Sixteen Candidate Substitutions in a Minibinder Against a DUF2293 Domain-Containing Protein

The target is a DUF2293 domain-containing protein from Mytilinidiales, and the site chosen on it poses a mixed chemical problem. Much of the surface is basic, with Arg84, Arg122, Arg125, Arg144, Arg164, Lys133 and Lys160 all within reach. Set among these charges are apolar patches formed by Ile123, Cys126, Phe127, Leu137 and Ala138. A binder has to answer the positive charge without giving up the close, greasy contact that the patches invite.

Target sequence: MAEGITVLSSEPLPKGYRFLPKGSIYRTVLGQRLTREAGRPLFIVLHPKTKARIGIRIPSNILREVQRQDTLTKAARLAATHRRDENLERQARDVLRKLYPKIPSSAMEQCLHRAFKKRAGRIGRCFTVDMTKRVHLALAAHVRHTLTDYDKLLNAGSTKEKARKAINPKVGKILAGWR

The starting design is a 64-residue helical minibinder rich in acidic residues. Its Asp60 and Asp63, on helix 4, form salt bridges with target arginines, while Leu58 and Leu62 on the same helix cover apolar surface. Helix 2 adds Phe23 and Phe26, and a loop before it carries Glu16.

Starting sequence: MDEIDKFIEALVKDGEGEDDEEFKKFLREFLSDPSGRKFLDEYKRNPSAKNEIKVAILEDLLDD

Computed backbone of the complex, before any changes:
Amino acid sequence: MAEGITVLSSEPLPKGYRFLPKGSIYRTVLGQRLTREAGRPLFIVLHPKTKARIGIRIPSNILREVQRQDTLTKAARLAATHRRDENLERQARDVLRKLYPKIPSSAMEQCLHRAFKKRAGRIGRCFTVDMTKRVHLALAAHVRHTLTDYDKLLNAGSTKEKARKAINPKVGKILAGWR
Amino acid sequence: MDEIDKFIEALVKDGEGEDDEEFKKFLREFLSDPSGRKFLDEYKRNPSAKNEIKVAILEDLLDD
């Protein structure tokens, strides 16, 4: 439990305390945990006008330890994320080949790019969505944009919902041909 | 915490997104736009459909 004393940023810093701005969940969670374990008060800092949480105030020695651990572990944390993304892409490629053995190579690569290289790829990591479902949605999107009149309908003023309804039978036919 | 922030927390719960402030900022921008707002409205009407809403959000975002 993150029980803390709520303060405004305009209030004076307690002696021996420093401000840790929000922006890194790793640093914030570590700072809260170490402060609690040390038996020291934790301060939750709010913006005076908006009342939005802008950070925490923790003892200066604990802030130094948070910064040290963040620096020491950052490369390993990034490397683990990179390895995870590579493994997920390999898994997705295997799923695509199993589901759509006749898929053209260009369609496979563009689907994987959409699923893992665009901002939406982060969403699959950040939501718990089945890999099979994720690659199917990405492949359907690729087919809509490249092998149907989808973009033409959107440019003519159709909503996405109407446009998808109009071209979905063609998407289904194309995908069936790649099975 | 406003409605959008509460919804974002619900969407990212139990995933890597809980720890990804950049992703949460992206979601906030998406849900503030009228095309993304519809998902918040749907969640408010039927919170038990959260997982279906996640899939619908993913489909729209992959469609870009």
């Amino acid at each position: 439990m993150a029980e803390g004393i709520t303060v405004l940023s305009s209030e004076p810093l307690p002696k021996g305390y420093r401000f840790l701005p929000k922006g890194s969940i790793y640093r914030t969670v570590l700072g809260q945990r170490l402060t609690r374990e040390a038996g020291r008060p934790l301060f939750i800092v709010l913006h005076p006008k908006t009342k939005a949480r802008i950070g925490i105030r923790i003892p200066s020695n604990i802030l130094r330890e948070v910064q040290r651990q963040d620096t020491l572990t950052k490369a390993a944390r990034l490397a683990a994320t990179h390895r995870r993304d590579e493994n997920l892409e390999r898994q997705a490629r295997d799923v695509l080949r199993k589901l759509y053995p006749k898929i053209p190579s260009s369609a496979m690569e563009q689907c994987l790019h959409r699923a893992f290289k665009k901002r939406a790829g982060r969403i699959g990591r950040c939501f718990t969505v089945d890999m099979t479902k994720r690659v199917h949605l990405a492949l359907a999107a690729h087919v809509r944009h490249t092998l149907t009149d989808y973009d033409k309908l959107l440019n003519a003023g159709s909503t996405k919902e109407k446009a998808r309804k109009a071209i979905n039978p063609k998407v289904g036919k194309i995908l069936a041909g790649w099975r | 915490m406003d409605e959008i922030d509460k919804f974002i927390e619900a969407l990212v719960k139990d995933g890597e997104g809980e720890d990804d402030e950049e992703f949460k900022k992206f979601l906030r921008e998406f849900l503030s736009d009228p095309s993304g707002r519809k998902f918040l409205d749907e969640y408010k009407r039927n919170p038990s459909a959260k997982n279906e809403i996640k899939v619908a959000i993913l489909e729209d975002l992959l469609d870009d």

None of these proteins has been made or tested: the structures are computed, and every effect on binding is a prediction. Each candidate is compared with the parent sequence, meaning the best design so far.

1. The first candidate carries Gly17→Asn, in the loop before helix 2. Its predicted affinity is about the same as the parent's, so the starting design remains the parent sequence. Gly17 has only a slight contact with target Cys126. Asn17 rests against target Arg125 and its side chain hydrogen-bonds to that residue's backbone. The added polar contact brings no predicted gain, and the contacts alone do not say why.

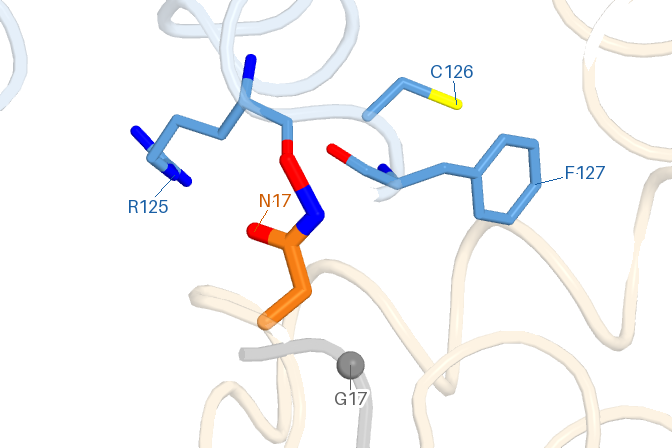
Close-up of Gly17→Asn, with the old side chain gray, the new one orange, and target Arg125, Cys126 and Phe127 blue. In every panel, a dashed line is a polar contact in that particular model; the text goes by what most predictions agree on, which may be fewer bonds.

2. Next come Leu27→Trp on helix 2 plus Glu59→Tyr on helix 4. This candidate is predicted to bind much more weakly, and the parent sequence stands. In the parent, Leu27 touches target Phe127 lightly, while Glu59 lies against target Leu137 and forms a salt bridge with target Arg144. The model finds no reliable placement for the variant, so its new contacts cannot be read. Tyrosine lacks the negative charge that pairs with Arg144, which may contribute, but the two substitutions cannot be separated.

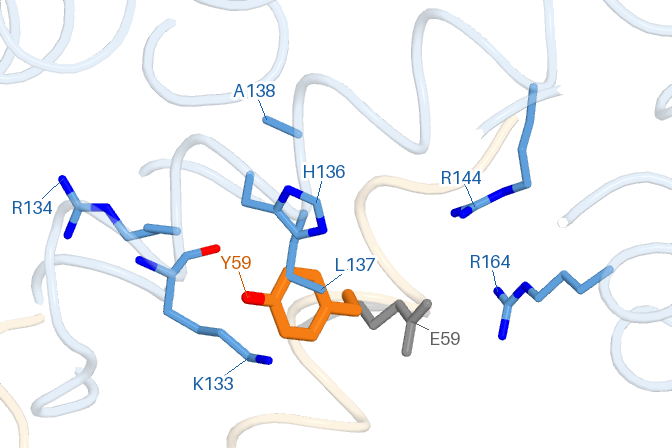
Close-up of Glu59→Tyr, laid onto the parent's pose, with target Lys133, Leu137, Ala138, Arg144 and Arg164 among the residues drawn.

3. Asp19→Trp, in the loop leading into helix 2, is joined here by Glu59→Phe. The predicted effect is strongly negative, and the parent is unchanged. Asp19 makes only a faint contact with target Ile25, whereas Glu59 has the same Leu137 packing and Arg144 salt bridge as before. Again the binder's position is too uncertain for contacts to be assigned. Loss of the acid at position 59 is a plausible factor, since phenylalanine cannot pair with an arginine's charge, but Trp19 could equally be responsible.

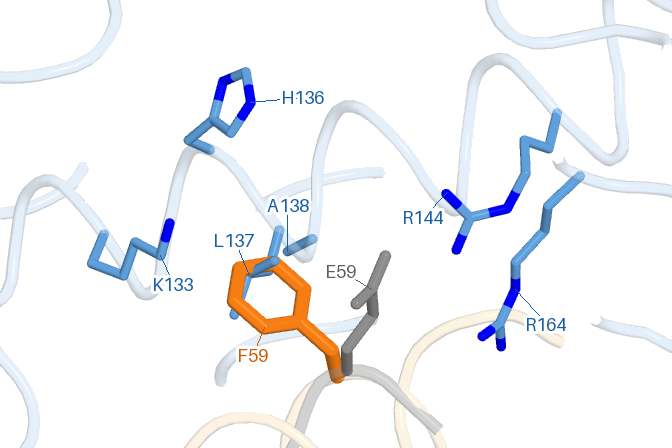
Close-up of Glu59→Phe, laid onto the parent's pose, with target Lys133, Leu137, Ala138, Arg144 and Arg164 among the residues drawn.

4. This candidate combines Glu22→Asp on helix 2 with Val55→Ile on helix 4. It ranks level with the parent sequence, which is kept. Glu22 forms a salt bridge with target Arg122; the shorter Asp22 only grazes that arginine. Val55 packs against target Lys133, and Ile55 touches Lys133 and Leu137 lightly. The changes are small in size and preserve charge at one position and apolar character at the other, which may be why the pair is tolerated.

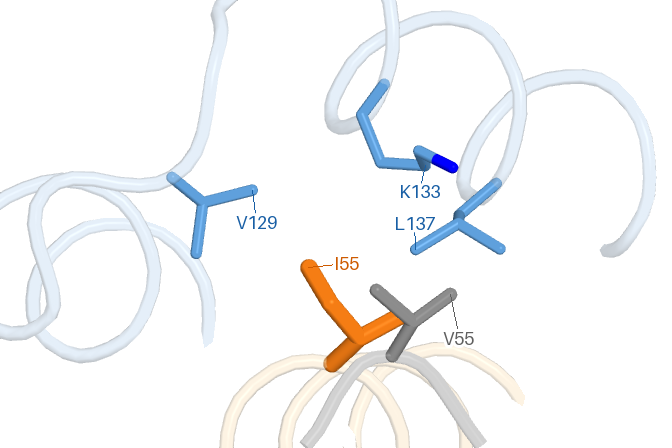
Close-up of Val55→Ile, with target Val129, Lys133 and Leu137 drawn.

5. Glu21→Gln alters a single residue on helix 2. Predicted affinity barely moves, and the parent sequence carries on. Glu21 rests against target Ile25, while Gln21 has no lasting contact with the target. Glu21 has no salt bridge to lose in the parent, so removing its charge may cost little here.

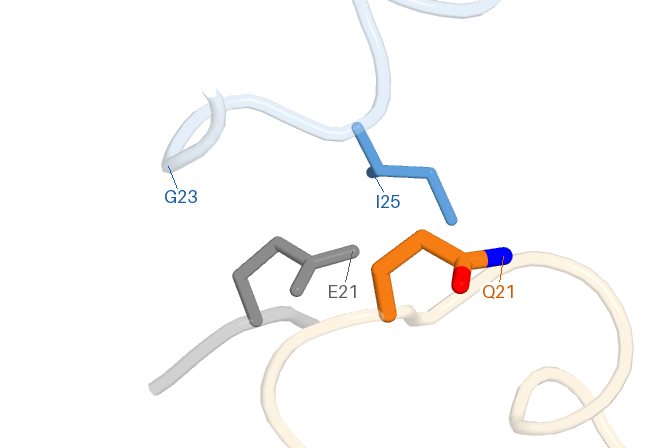
Close-up of Glu21→Gln, with target Gly23 and Ile25 drawn.

6. Two positions on different helices change together: Asp20→Phe on helix 2 plus Leu61→Met on helix 4. The candidate ranks about equal to the parent, which is retained. Asp20 gives up a salt bridge with target Arg122, and Phe20 instead packs against target Cys126. Met61 keeps the contact that Leu61 has with target Ile123. Elsewhere, binder Asp19 gains a salt bridge with target Arg125 and binder Glu18 meets target Tyr26. These gains may offset the lost charge pair, though the net balance is uncertain.

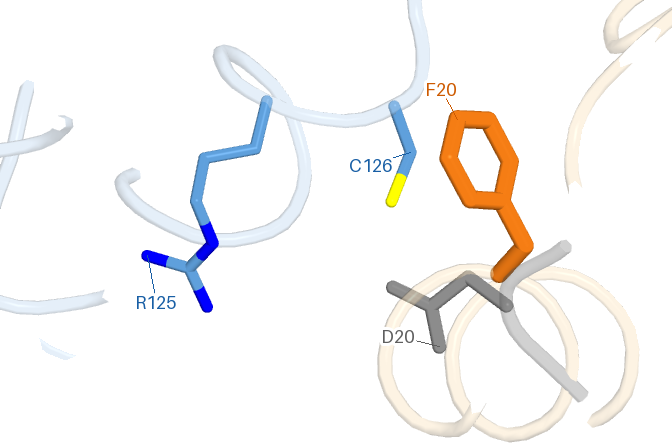
Close-up of Asp20→Phe, with the old binder laid onto the new pose and target Arg125 and Cys126 drawn.

7. Glu16→Val, in the loop before helix 2, is paired with Lys54→Gln on helix 4. Predicted affinity rises, and both substitutions are carried into the new parent sequence. Glu16 had salt bridges with target Arg84 and Arg125; Val16 makes no stable contact. Lys54 packed on target Phe127, and Gln54 keeps that packing while its side chain adds hydrogen bonds to Thr128, including to its backbone. Binder Val12 and Lys13 also reach target Cys126, while Asp20 and Glu22 lose their salt bridges with Arg122. The polar fit of Gln54 is a reasonable partial explanation, but neither substitution can be credited alone.

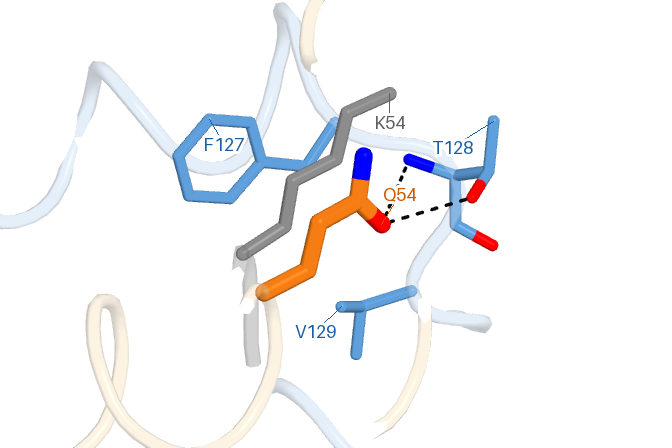
Close-up of Lys54→Gln, with target Phe127, Thr128 and Val129 drawn.

8. On this new parent, Val12→Ile in the loop is combined with Leu62→Asp on helix 4. The candidate is predicted to bind far more weakly, so the parent sequence does not change. Val12 packs on target Cys126. Leu62 is more deeply engaged, lying against target Arg114, Ala115, Gly121, Leu137 and Ala138, with its backbone hydrogen-bonded to Arg114. No dependable pose emerges for the variant. Placing a charged aspartate against this largely apolar surface is a likely difficulty, although the pair does not isolate it.

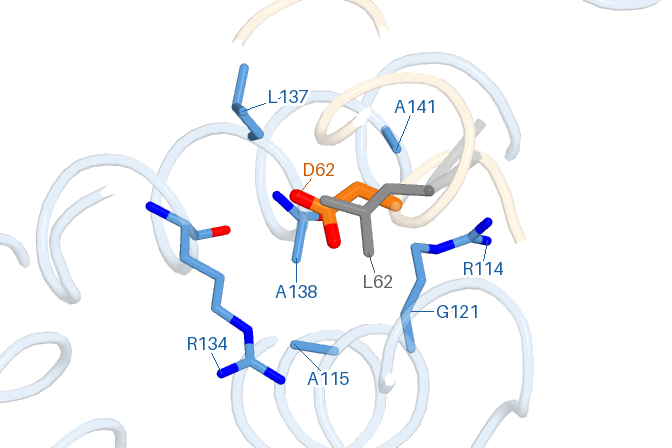
Close-up of Leu62→Asp, laid onto the parent's pose, with target Arg114, Ala115, Gly121, Leu137 and Ala138 among the residues drawn.

9. Lys13→Glu reverses a charge in the loop. Its predicted effect is close to neutral, and the parent sequence is kept. Lys13 sits near target Arg84, a like charge, yet packs on Cys126, Phe127 and Thr128 and bonds through its side chain to the backbone of Phe127. Glu13 retains the backbone-to-backbone hydrogen bond with Cys126 and the Thr128 packing, but loses the other contacts. Relief from the like charge may compensate for them.

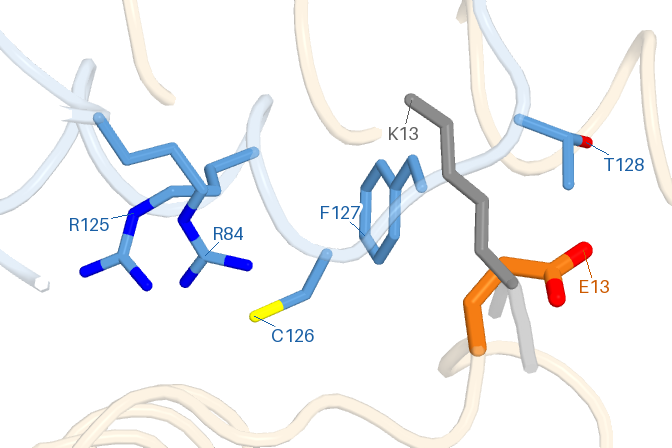
Close-up of Lys13→Glu, with target Arg84, Arg125, Cys126, Phe127 and Thr128 drawn.

10. Val55→Phe returns to helix 4, this time with no accompanying substitution. Predicted affinity falls sharply, leaving the parent in place. Val55 lightly touches target Val129, Lys133 and Leu137; Phe55 packs more firmly on Val129 and Lys133. Even so, binder Lys13 loses packing on Cys126 and Phe127, and binder Glu22 loses a salt bridge with Arg119. The larger ring is probably too bulky here, which agrees with the earlier tolerance of isoleucine.

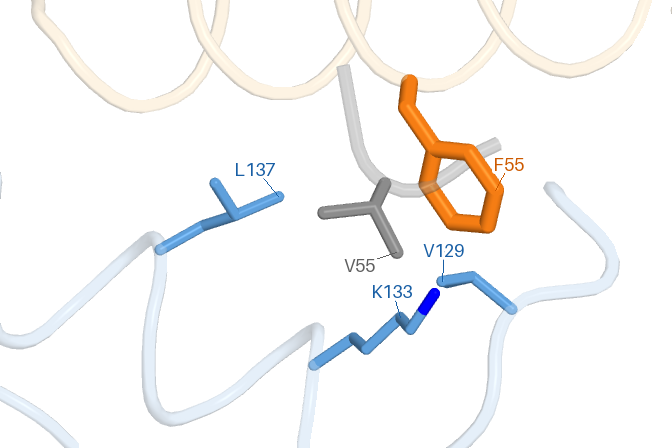
Close-up of Val55→Phe, with target Val129, Lys133 and Leu137 drawn.

11. Leu62→Val trims one apolar side chain on helix 4. The candidate ranks lower than the parent sequence, which is retained. Val62 keeps the backbone hydrogen bond to target Arg114 and the packing on Leu137 and Ala138, but no longer packs on Arg114, Ala115 or Gly121. The smaller side chain likely covers too little of this surface. As a single substitution, it shows that the model favors leucine over valine at this position.

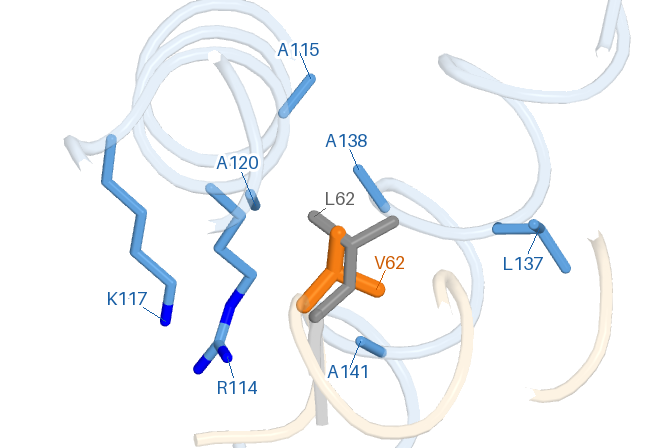
Close-up of Leu62→Val, with target Arg114, Ala115, Leu137 and Ala138 among the residues drawn.

12. Phe23→His exchanges one aromatic residue for a more polar one on helix 2. It is predicted to bind more tightly, and His23 joins the parent sequence. Phe23 packs on target Arg122, Ile123, Arg125 and Cys126. His23 keeps all of these except the packing on Arg125, with which it forms a hydrogen bond instead. Histidine may suit this mixed surface because it is both aromatic and polar. Small shifts elsewhere, including new packing of binder Val12 on Phe127, could also contribute.

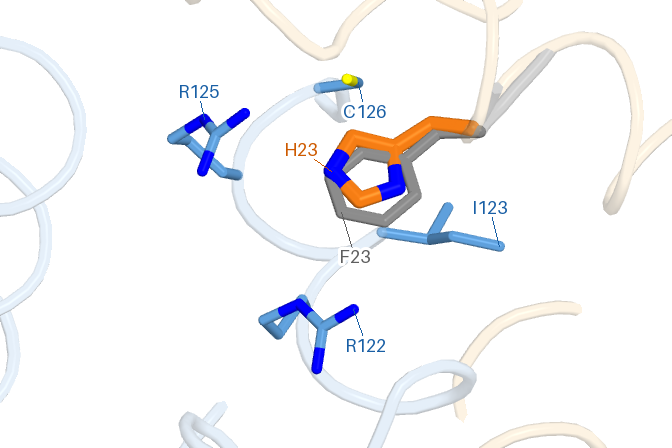
Close-up of Phe23→His, with the old binder laid onto the new pose and target Arg122, Ile123, Arg125 and Cys126 drawn.

13. Leu58→Phe enlarges an apolar residue on helix 4. The predicted effect is strongly negative, and the parent is unaltered. Leu58 packs on target Gly124, Phe127, Val129, Arg134 and Leu137; Phe58 keeps all but the Val129 contact. Binder Val55 also loses Val129, and binder Asp20 loses its salt bridge with Arg125. The bulk of phenylalanine may disturb neighboring contacts even though its own packing is mostly preserved.

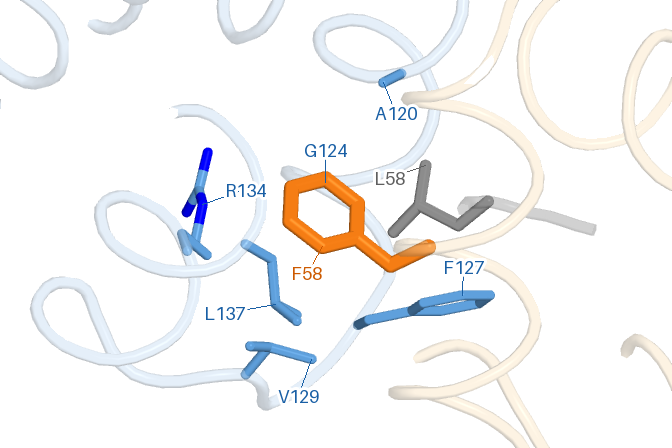
Close-up of Leu58→Phe, with target Gly124, Phe127, Val129, Arg134 and Leu137 among the residues drawn.

14. Glu18→Ile replaces an acid in the loop with an apolar residue. Predicted affinity drops by a large margin, so the parent sequence persists. Glu18 packs on target Arg77 and Leu78, forms a salt bridge with Arg77, and makes a backbone hydrogen bond to Thr81. In the variant the binder shifts, and Ile18 meets Cys126 instead. Isoleucine cannot replace the charge pairing with Arg77, a probable part of the loss.

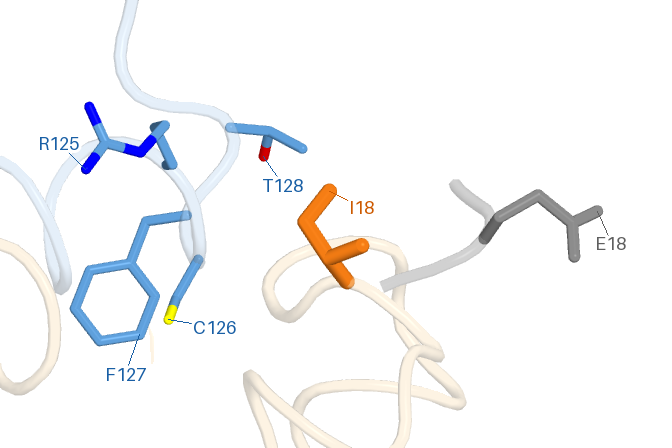
Close-up of Glu18→Ile, with the old binder laid onto the new pose and target Arg125, Cys126, Phe127 and Thr128 drawn.

15. Ile57→Asp on helix 4 appears together with Asp64→Asn near the chain's end. The pair is predicted to bind much more weakly and is not carried forward. Ile57 packs on target Phe127, while Asp64 makes a backbone hydrogen bond to target Lys118. The variant has no trustworthy placement to compare. A charged residue is a poor match for the aromatic surface of Phe127, which makes Asp57 a plausible cause, but Asn64 cannot be excluded.

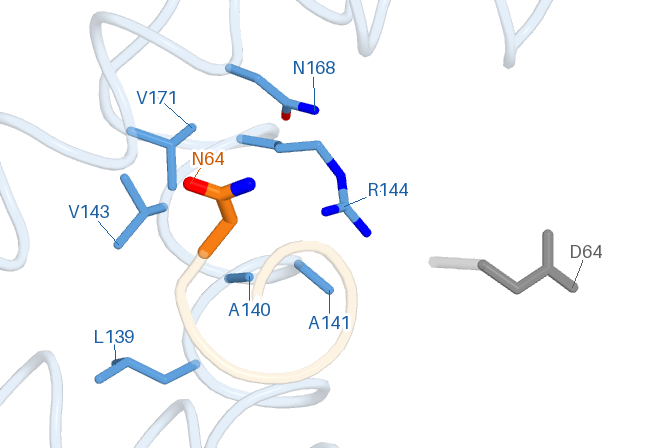
Close-up of Asp64→Asn, laid onto the parent's pose, with target Arg144 and Asn168 among the residues drawn.

16. Leu11→Glu puts an acid on helix 1. The candidate ranks far lower, and the parent sequence remains as it was. Leu11 only lightly touches target Cys126 and Phe127, and Glu11 has no steady contact. The binder also shifts, with Val12 losing its packing on both target residues and Lys13 losing its backbone hydrogen bond with Cys126. A charge is less suited than leucine to this apolar patch, but so slight a direct contact does not fully explain so large a predicted loss.

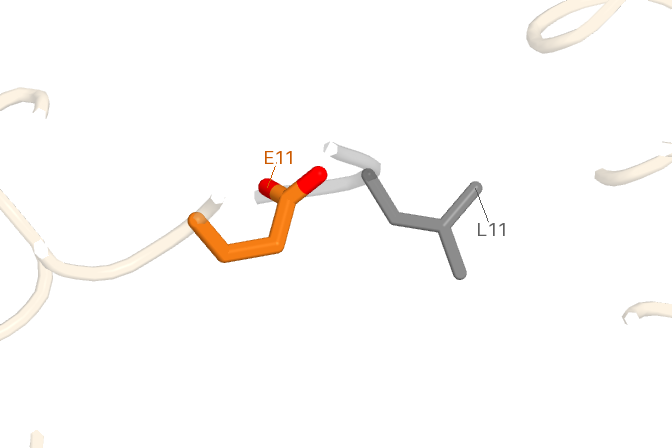
Close-up of Leu11→Glu, with the old binder laid onto the new pose and no target residue close enough to be drawn.

The best design overall is therefore the starting sequence with Glu16→Val, Lys54→Gln and Phe23→His. It is predicted to bind far more tightly than the start, and its modelled interface is confident.

Final sequence: MDEIDKFIEALVKDGVGEDDEEHKKFLREFLSDPSGRKFLDEYKRNPSAKNEIQVAILEDLLDD

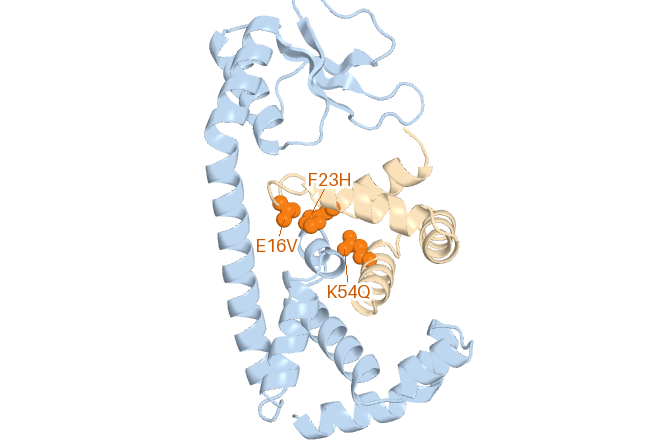
The whole final complex, with the target pale blue, the binder pale orange, and the side chains that differ from the start shown as orange spheres.

For this target, the predictions favor a well-fitted apolar face on helix 4, flanked by acids. Leucine is preferred at binder position 62, against target Leu137 and Ala138: valine is predicted to be weaker, and aspartate fails in a pair. Position 58 also favors leucine over phenylalanine. Position 55 suits valine and appears to accept isoleucine, but not phenylalanine. Apolar residues at 11 and 57 look worth keeping, the latter with doubt because its only test was a double substitution.

Charge matters most where it has a definite partner. Glu18 meets target Arg77, and its replacement by isoleucine is predicted to be costly. Glu59 meets Arg144, though both tests there included another substitution. Asp60 and Asp63 face basic residues in the final model, but neither was varied. More acid is not automatically better: Val16 belongs to an improved pair, and Lys13→Glu brings no clear change.

Mixed surfaces favor side chains that can both pack and hydrogen-bond. His23 does this beside Ile123, Cys126 and Arg125, and Gln54 does it at Phe127 and Thr128, although its benefit cannot be separated from that of Val16. Positions 17 and 21 look more forgiving. The main things to avoid are added bulk at 55 and 58, a shortened side chain at 62, and charge placed against the apolar patches.